# Fitting a nanobody to a bacterial toxin

Our target is a bacterial toxin, or possibly one domain of it.

Target sequence: MDKIIRWDEAKNQLLQLQRVVSFEEVLNHIEQGTVLNRLMHPNREKYPHQEIFVVEMKGYIWYVPFVENESEIFLKTIIPSRKLLKSFGGKKQ

The site spans several strands, nearby loops and the edge of a helix. The binder is a 126-residue nanobody, numbered sequentially rather than by an antibody scheme.

Starting sequence: QVQLVESGGGLVQAGDSLRLSCAASGRTVLIRTMAWFRQAPGKEREFVAAIEWFGPDTYYADSVRGRFTISKDNAKNTVNLRMNSLKSEDTAIYYCAASRRPNTRGIRDPAEYDYWGQGTQVTVSS

Predicted starting complex, target first:
């Protein structure tokens, strides 16, 4: 049984206005098998149970934090990849 | 949901090589591990090889280590098994399988795999 993919629609509208991306675009990548990667959230202290989908949209790389349980995946937000660089590249290149 | 389709099976002679391919489609982001199992007539299904889907690690049964190589292409959603130095003992139906869990403890256990292909026959004649 496939999990339900959900999100907060108010957040979705803000993402469309502010970043010109949407959770529907992310859903499309999930359904088509074109998500680039799936990672643990780098800020484990603040977000110990979140994972991140890596998606290419509009020519740019985005990180999509999410939480998952047995029945659903809940998409939290869509972040430009450079905002997480300190956690991913905190050591060296 | 994820669908898996194997290809590349056939009849070969001992010592030959063969390349199996497994195409995954659907919600492939759900896959954590891909594996090959095989089942010879009258025997239980046995583990052959596995690969992490979003990581670098590979695993092999002792009987195939050094002869078989598992590889993946995430862009094409495929997993391949290159089988070299084939022996008559390698004759079996080969199945592609996928697990939704990080499956390091149970990677060799068929019960830990959620999706299965239909299988492809490999026959090695002497």

Every structure and binding effect we will see is computed, not measured.

At the start, the binder's CDR1 loop makes most of the contacts. Its R27 forms salt bridges with target D2 and E31, its V29 rests against target V35 and F53, and its R32 pairs with target E51. Each variant is built on the best design so far, which we call the parent.

## 1. T28F and R32L

We begin in CDR1, where T28 grazes target G33, and R32 pairs with target E51 while lying near the like-charged target R38. It seems that this variant binds less strongly than the parent in the prediction, so we leave it behind. It cannot be placed reliably on the target. Losing the salt bridge may be responsible, but so may the bulky phenylalanine.

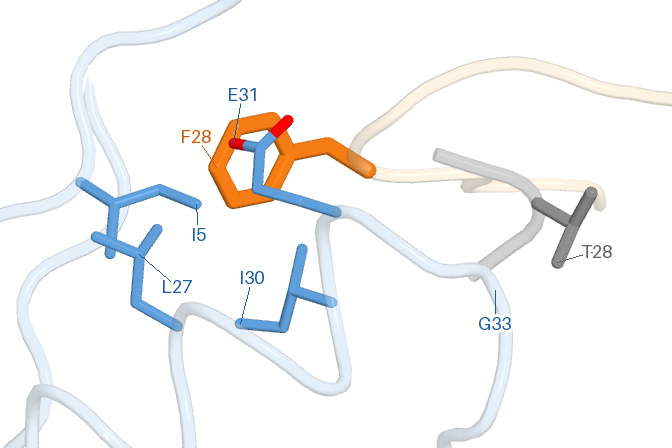
T28F, laid onto the parent's pose near target I30, E31 and G33, with the old side chain gray, the new one orange and the target blue. The close-ups each come from a single predicted structure, whose polar contacts are dashed; the description keeps to bonds found in a majority of the models.

## 2. V29A and F54Y

V29 touches target V35 and F53, and its backbone hydrogen-bonds to target R38. In CDR2, F54 lies against target N37 and R38. Placed in the parent, the pair seems favorable to predicted binding, and we keep both. The contacts stay the same, so they don't explain the gain or tell us which mutation earns it.

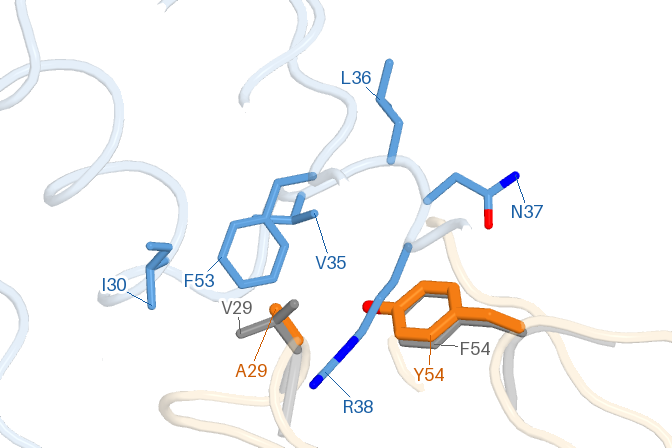
V29A and F54Y, with target V35, N37, R38 and F53.

## 3. I107V and P110L

These CDR3 residues have no lasting contact with the toxin. Here the mutations keep predicted binding steady, and the parent stays. The replacements make no lasting contact either, which probably explains the indifference.

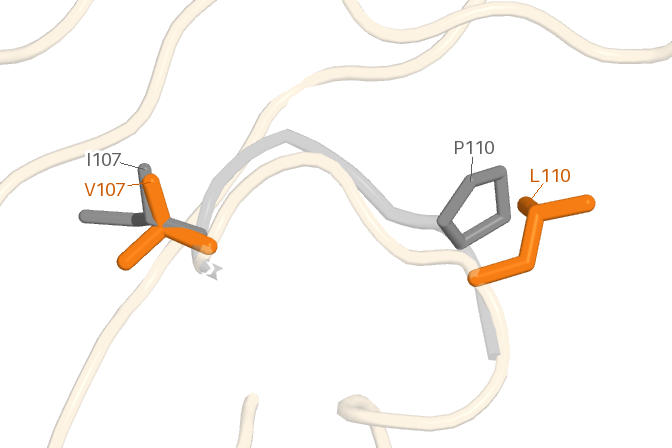
I107V and P110L, with no target residue close enough to draw.

## 4. P102V

P102, also in CDR3, has no regular partner on the target. The computed verdict is that valine seems to hurt binding badly, so proline stays. The variant has no trustworthy placement. Proline restricts the backbone, so removing it might unsettle this parent's loop, but the contacts offer no explanation.

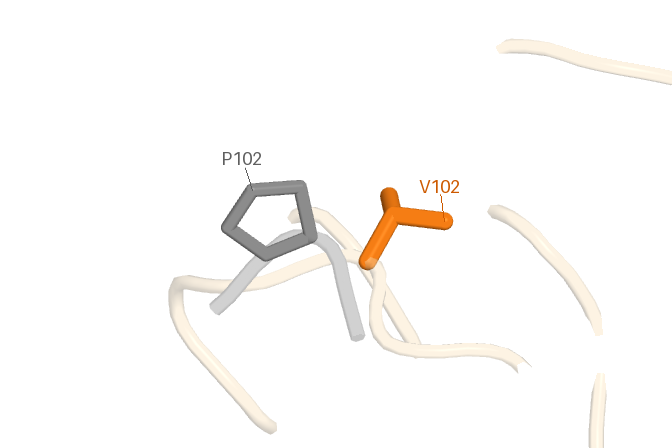
P102V, laid onto the parent's pose, with no target residue in range.

## 5. R101Y and D114N

Next we remove opposite charges from CDR3, neither steadily touching the target. The variant is predicted to bind about as strongly as the parent, which we retain. Neither new residue engages the toxin, and the charges appear dispensable, at least together.

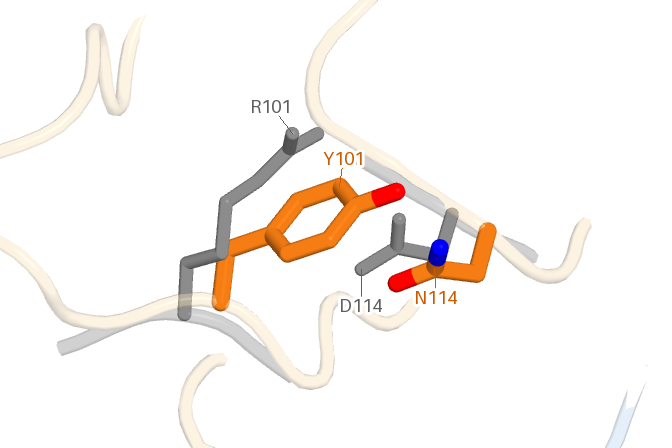
R101Y and D114N, with no target residue near enough to show.

## 6. A29V and L30W

Back in CDR1, A29 sits against target V35 and F53, while L30 brushes target R38 and I73. In this parent, enlarging both seems strongly unfavorable to modelled binding, and we discard them. No dependable pose emerges. Since the starting design accommodates valine, crowding by tryptophan is the likelier cause, though we haven't isolated it.

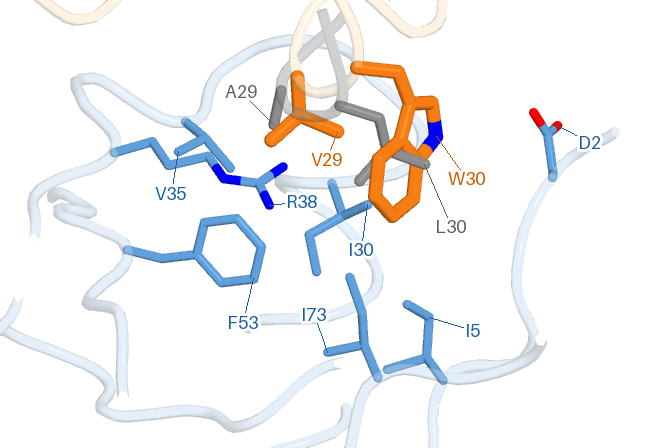
A29V and L30W, with target V35, R38, F53 and I73.

## 7. Y54F and R100T

Y54 lies against target N37 and R38, and R100 in CDR3 just reaches target M1 and K3. Here the mutations raise predicted binding, giving us a new parent.

The restored F54 keeps the same partners, T100 lightly touches target K3 and E68, and binder R32 stops pressing against target R38. Removing a positive charge near target K3 plausibly eases repulsion, although either mutation could contribute.

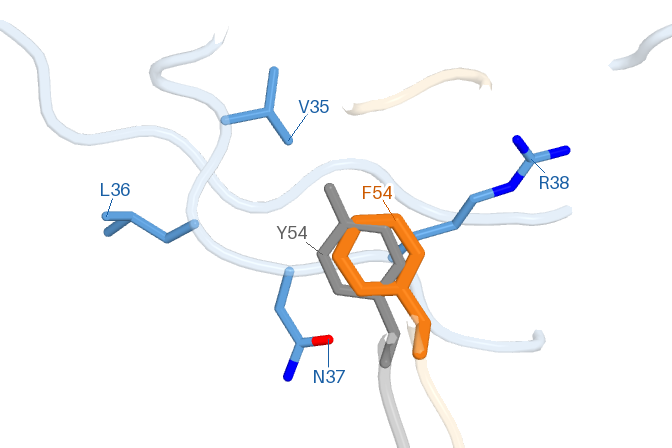
Y54F, with target V35, L36, N37 and R38.

## 8. P102V

We return to P102, still without a steady target contact, in a parent that now carries F54 and T100. This time valine seems to help predicted binding, and we carry it forward.

V102 settles against target E68, N69 and E70. Its backbone and that of binder N103 hydrogen-bond to target E70, and framework Q1 gains a hydrogen bond to target D2. Valine has the backbone NH that proline lacks and allows different loop shapes. Why the reversal from variant 4? Perhaps the smaller residue at binder position 100 now lets CDR3 approach, though position 54 differs too.

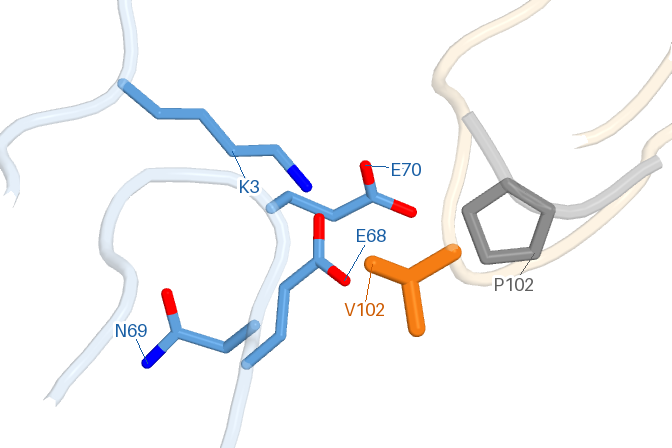
P102V, with target K3, E68, N69 and E70.

## 9. I107V

I107 in CDR3 still has no stable partner on the toxin, and now we shorten it alone. The variant is expected to bind about as well as the parent, so isoleucine stays. Valine finds no partner either, suggesting that this position lies outside the interface.

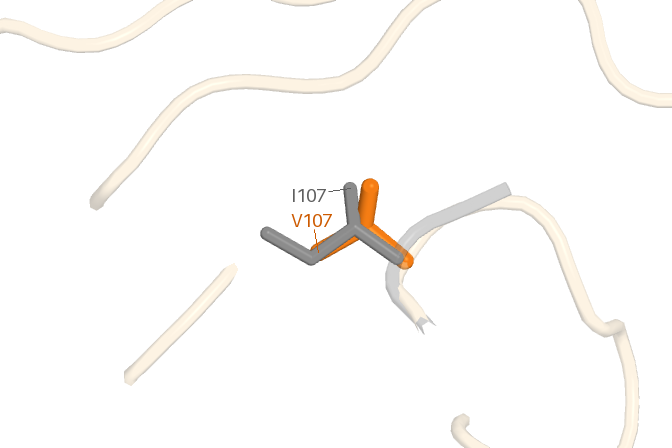
I107V, with no target residue within drawing distance.

## 10. T33K and E112G

Neither T33 in CDR1 nor E112 in CDR3 consistently touches the target. Together, the mutations seem unfavorable to computed binding, and we drop them. The new residues make no steady contact either, so the cause is unclear; added positive charge or a looser loop could contribute.

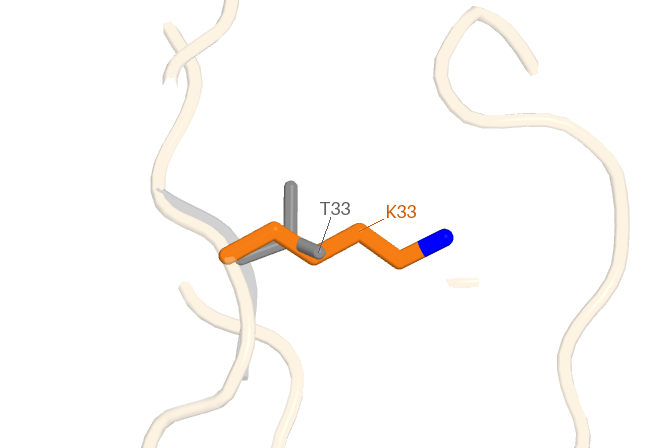
T33K, with no target residue close enough to appear.

## 11. A29S

The methyl group of binder A29 meets target V35 and F53, while its backbone bonds to target R38. Here serine sharply lowers predicted binding, and we keep alanine. The complex becomes too uncertain to read contacts from. A hydroxyl in this hydrophobic spot would probably give up water without finding a new partner.

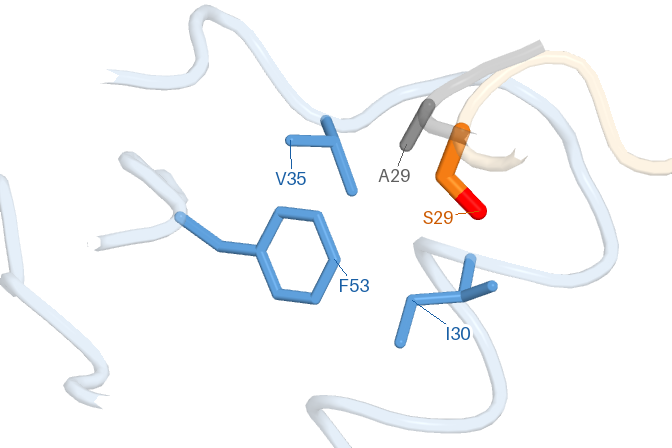
A29S, laid onto the parent's pose, with target I30, V35 and F53.

## 12. L30E

Next door, binder L30 now rests against target I73. The prediction suggests that glutamate hurts binding severely, so leucine stays. Again we get no reliable placement. The likely problem is burying a charge against a nonpolar surface.

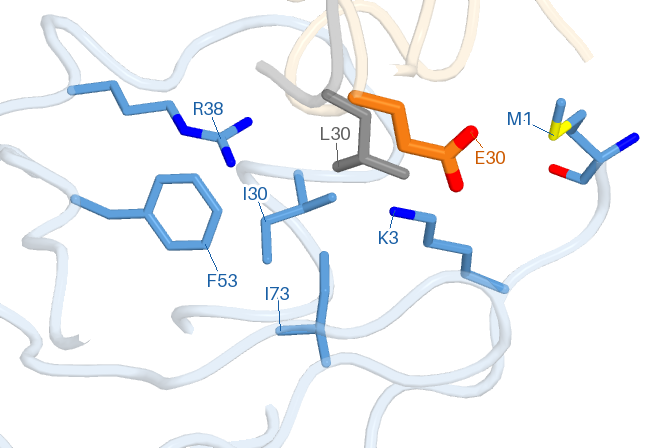
L30E, laid onto the parent's pose, with target K3, R38, F53 and I73.

## 13. T100N

T100 in CDR3 makes only glancing contact with target K3 and E68. The asparagine variant seems to bind less strongly than the parent in the model, and we set it aside. N100 does make a backbone hydrogen bond to target K3, so a new bond need not mean a gain. Threonine's compact, branched shape may suit the loop better.

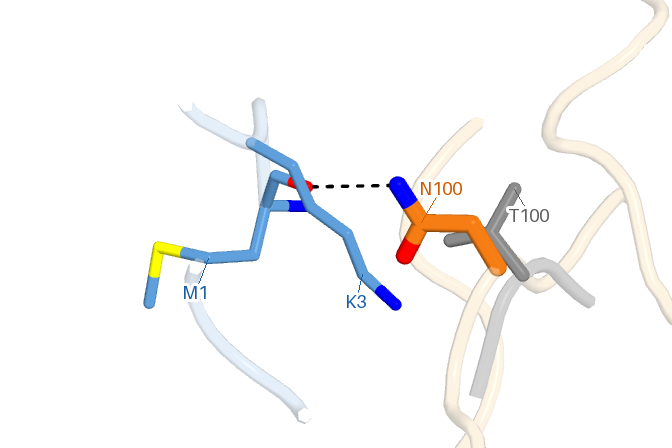
T100N, with target M1 and K3.

## 14. T28L

T28 in CDR1 only skims target G33. Placed in the parent, leucine seems unfavorable to predicted binding and is not kept. L28 sits more fully against G33, but binder V102 loses target N69, and binder N103 loses its hydrogen bond to target E70. The extra bulk may tilt the nanobody at the expense of CDR3.

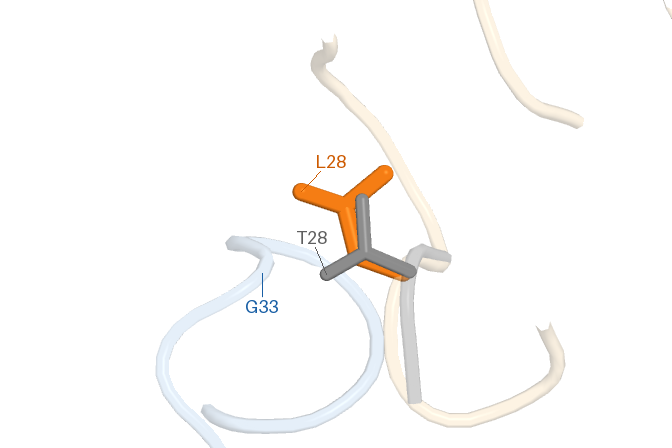
T28L, with target G33.

## 15. G26H and V102H

G26 in CDR1 bonds backbone to backbone with target G33, while V102 lies along target E68 to E70. Here the histidines greatly lower modelled binding, and the parent stands.

H26 loses that bond and merely grazes target I30 and E31, while H102 has no lasting contact. Binder L30 leaves target I73, and the hydrogen bonds from binder Q1 and N103 disappear. Either ring might be prying the surfaces apart.

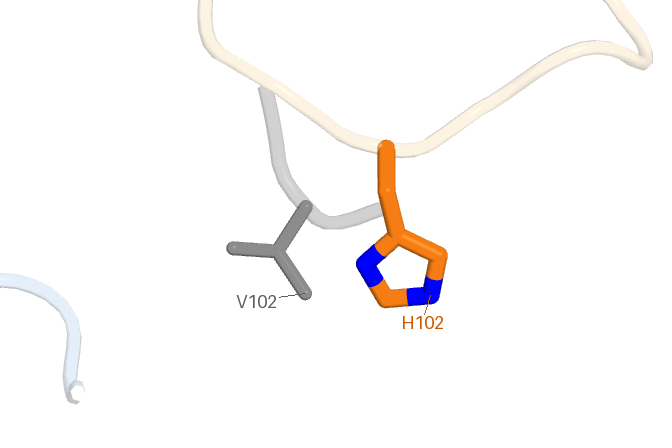
V102H, with the parent laid onto the new pose and no target residue in range.

## 16. R27K

R27 in CDR1 forms a salt bridge with target E31 and a hydrogen bond to the backbone of target K3. Lysine seems to hurt predicted binding, so arginine stays. K27 touches target I30 and E31 but makes neither polar interaction. Charge alone appears insufficient, probably because arginine's broad guanidinium group can reach both partners.

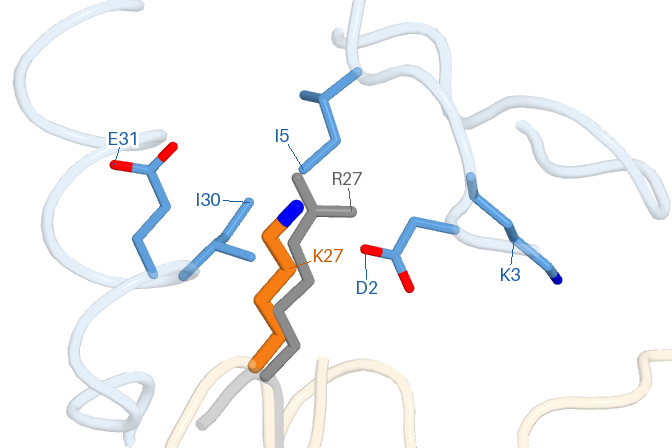
R27K, with target K3, I30 and E31.

## What this target wants

The best design is variant 8, which differs from the start by V29A, R100T and P102V. It is predicted to bind far better than the starting nanobody, with moderate confidence in the interface.

Final sequence: QVQLVESGGGLVQAGDSLRLSCAASGRTALIRTMAWFRQAPGKEREFVAAIEWFGPDTYYADSVRGRFTISKDNAKNTVNLRMNSLKSEDTAIYYCAASTRVNTRGIRDPAEYDYWGQGTQVTVSS

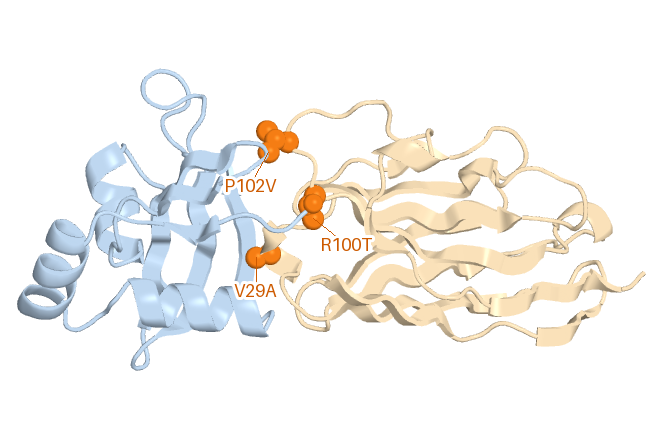
The final complex, with the target pale blue, the binder pale orange and the side chains that differ from the start as orange spheres.

The predictions favor a closely fitted CDR1. That means glycine at 26 against target G33, arginine at 27 for target E31 and the K3 backbone, and a modest threonine at 28. Small, nonpolar A29 and aliphatic L30 cover target V35, F53 and I73. Around them, binder R32 pairs with target E51 and E68, aromatic F54 lies on target N37 and R38, and framework Q1 and N77 bond to target D2 and G33.

In CDR3, the predictions favor threonine at 100 together with valine at 102, where the loop's backbone meets target E70. They argue against polar or charged side chains at 29 and 30, extra bulk at 28, lysine at 27 and, less certainly, large rings at 26, 30 and 102.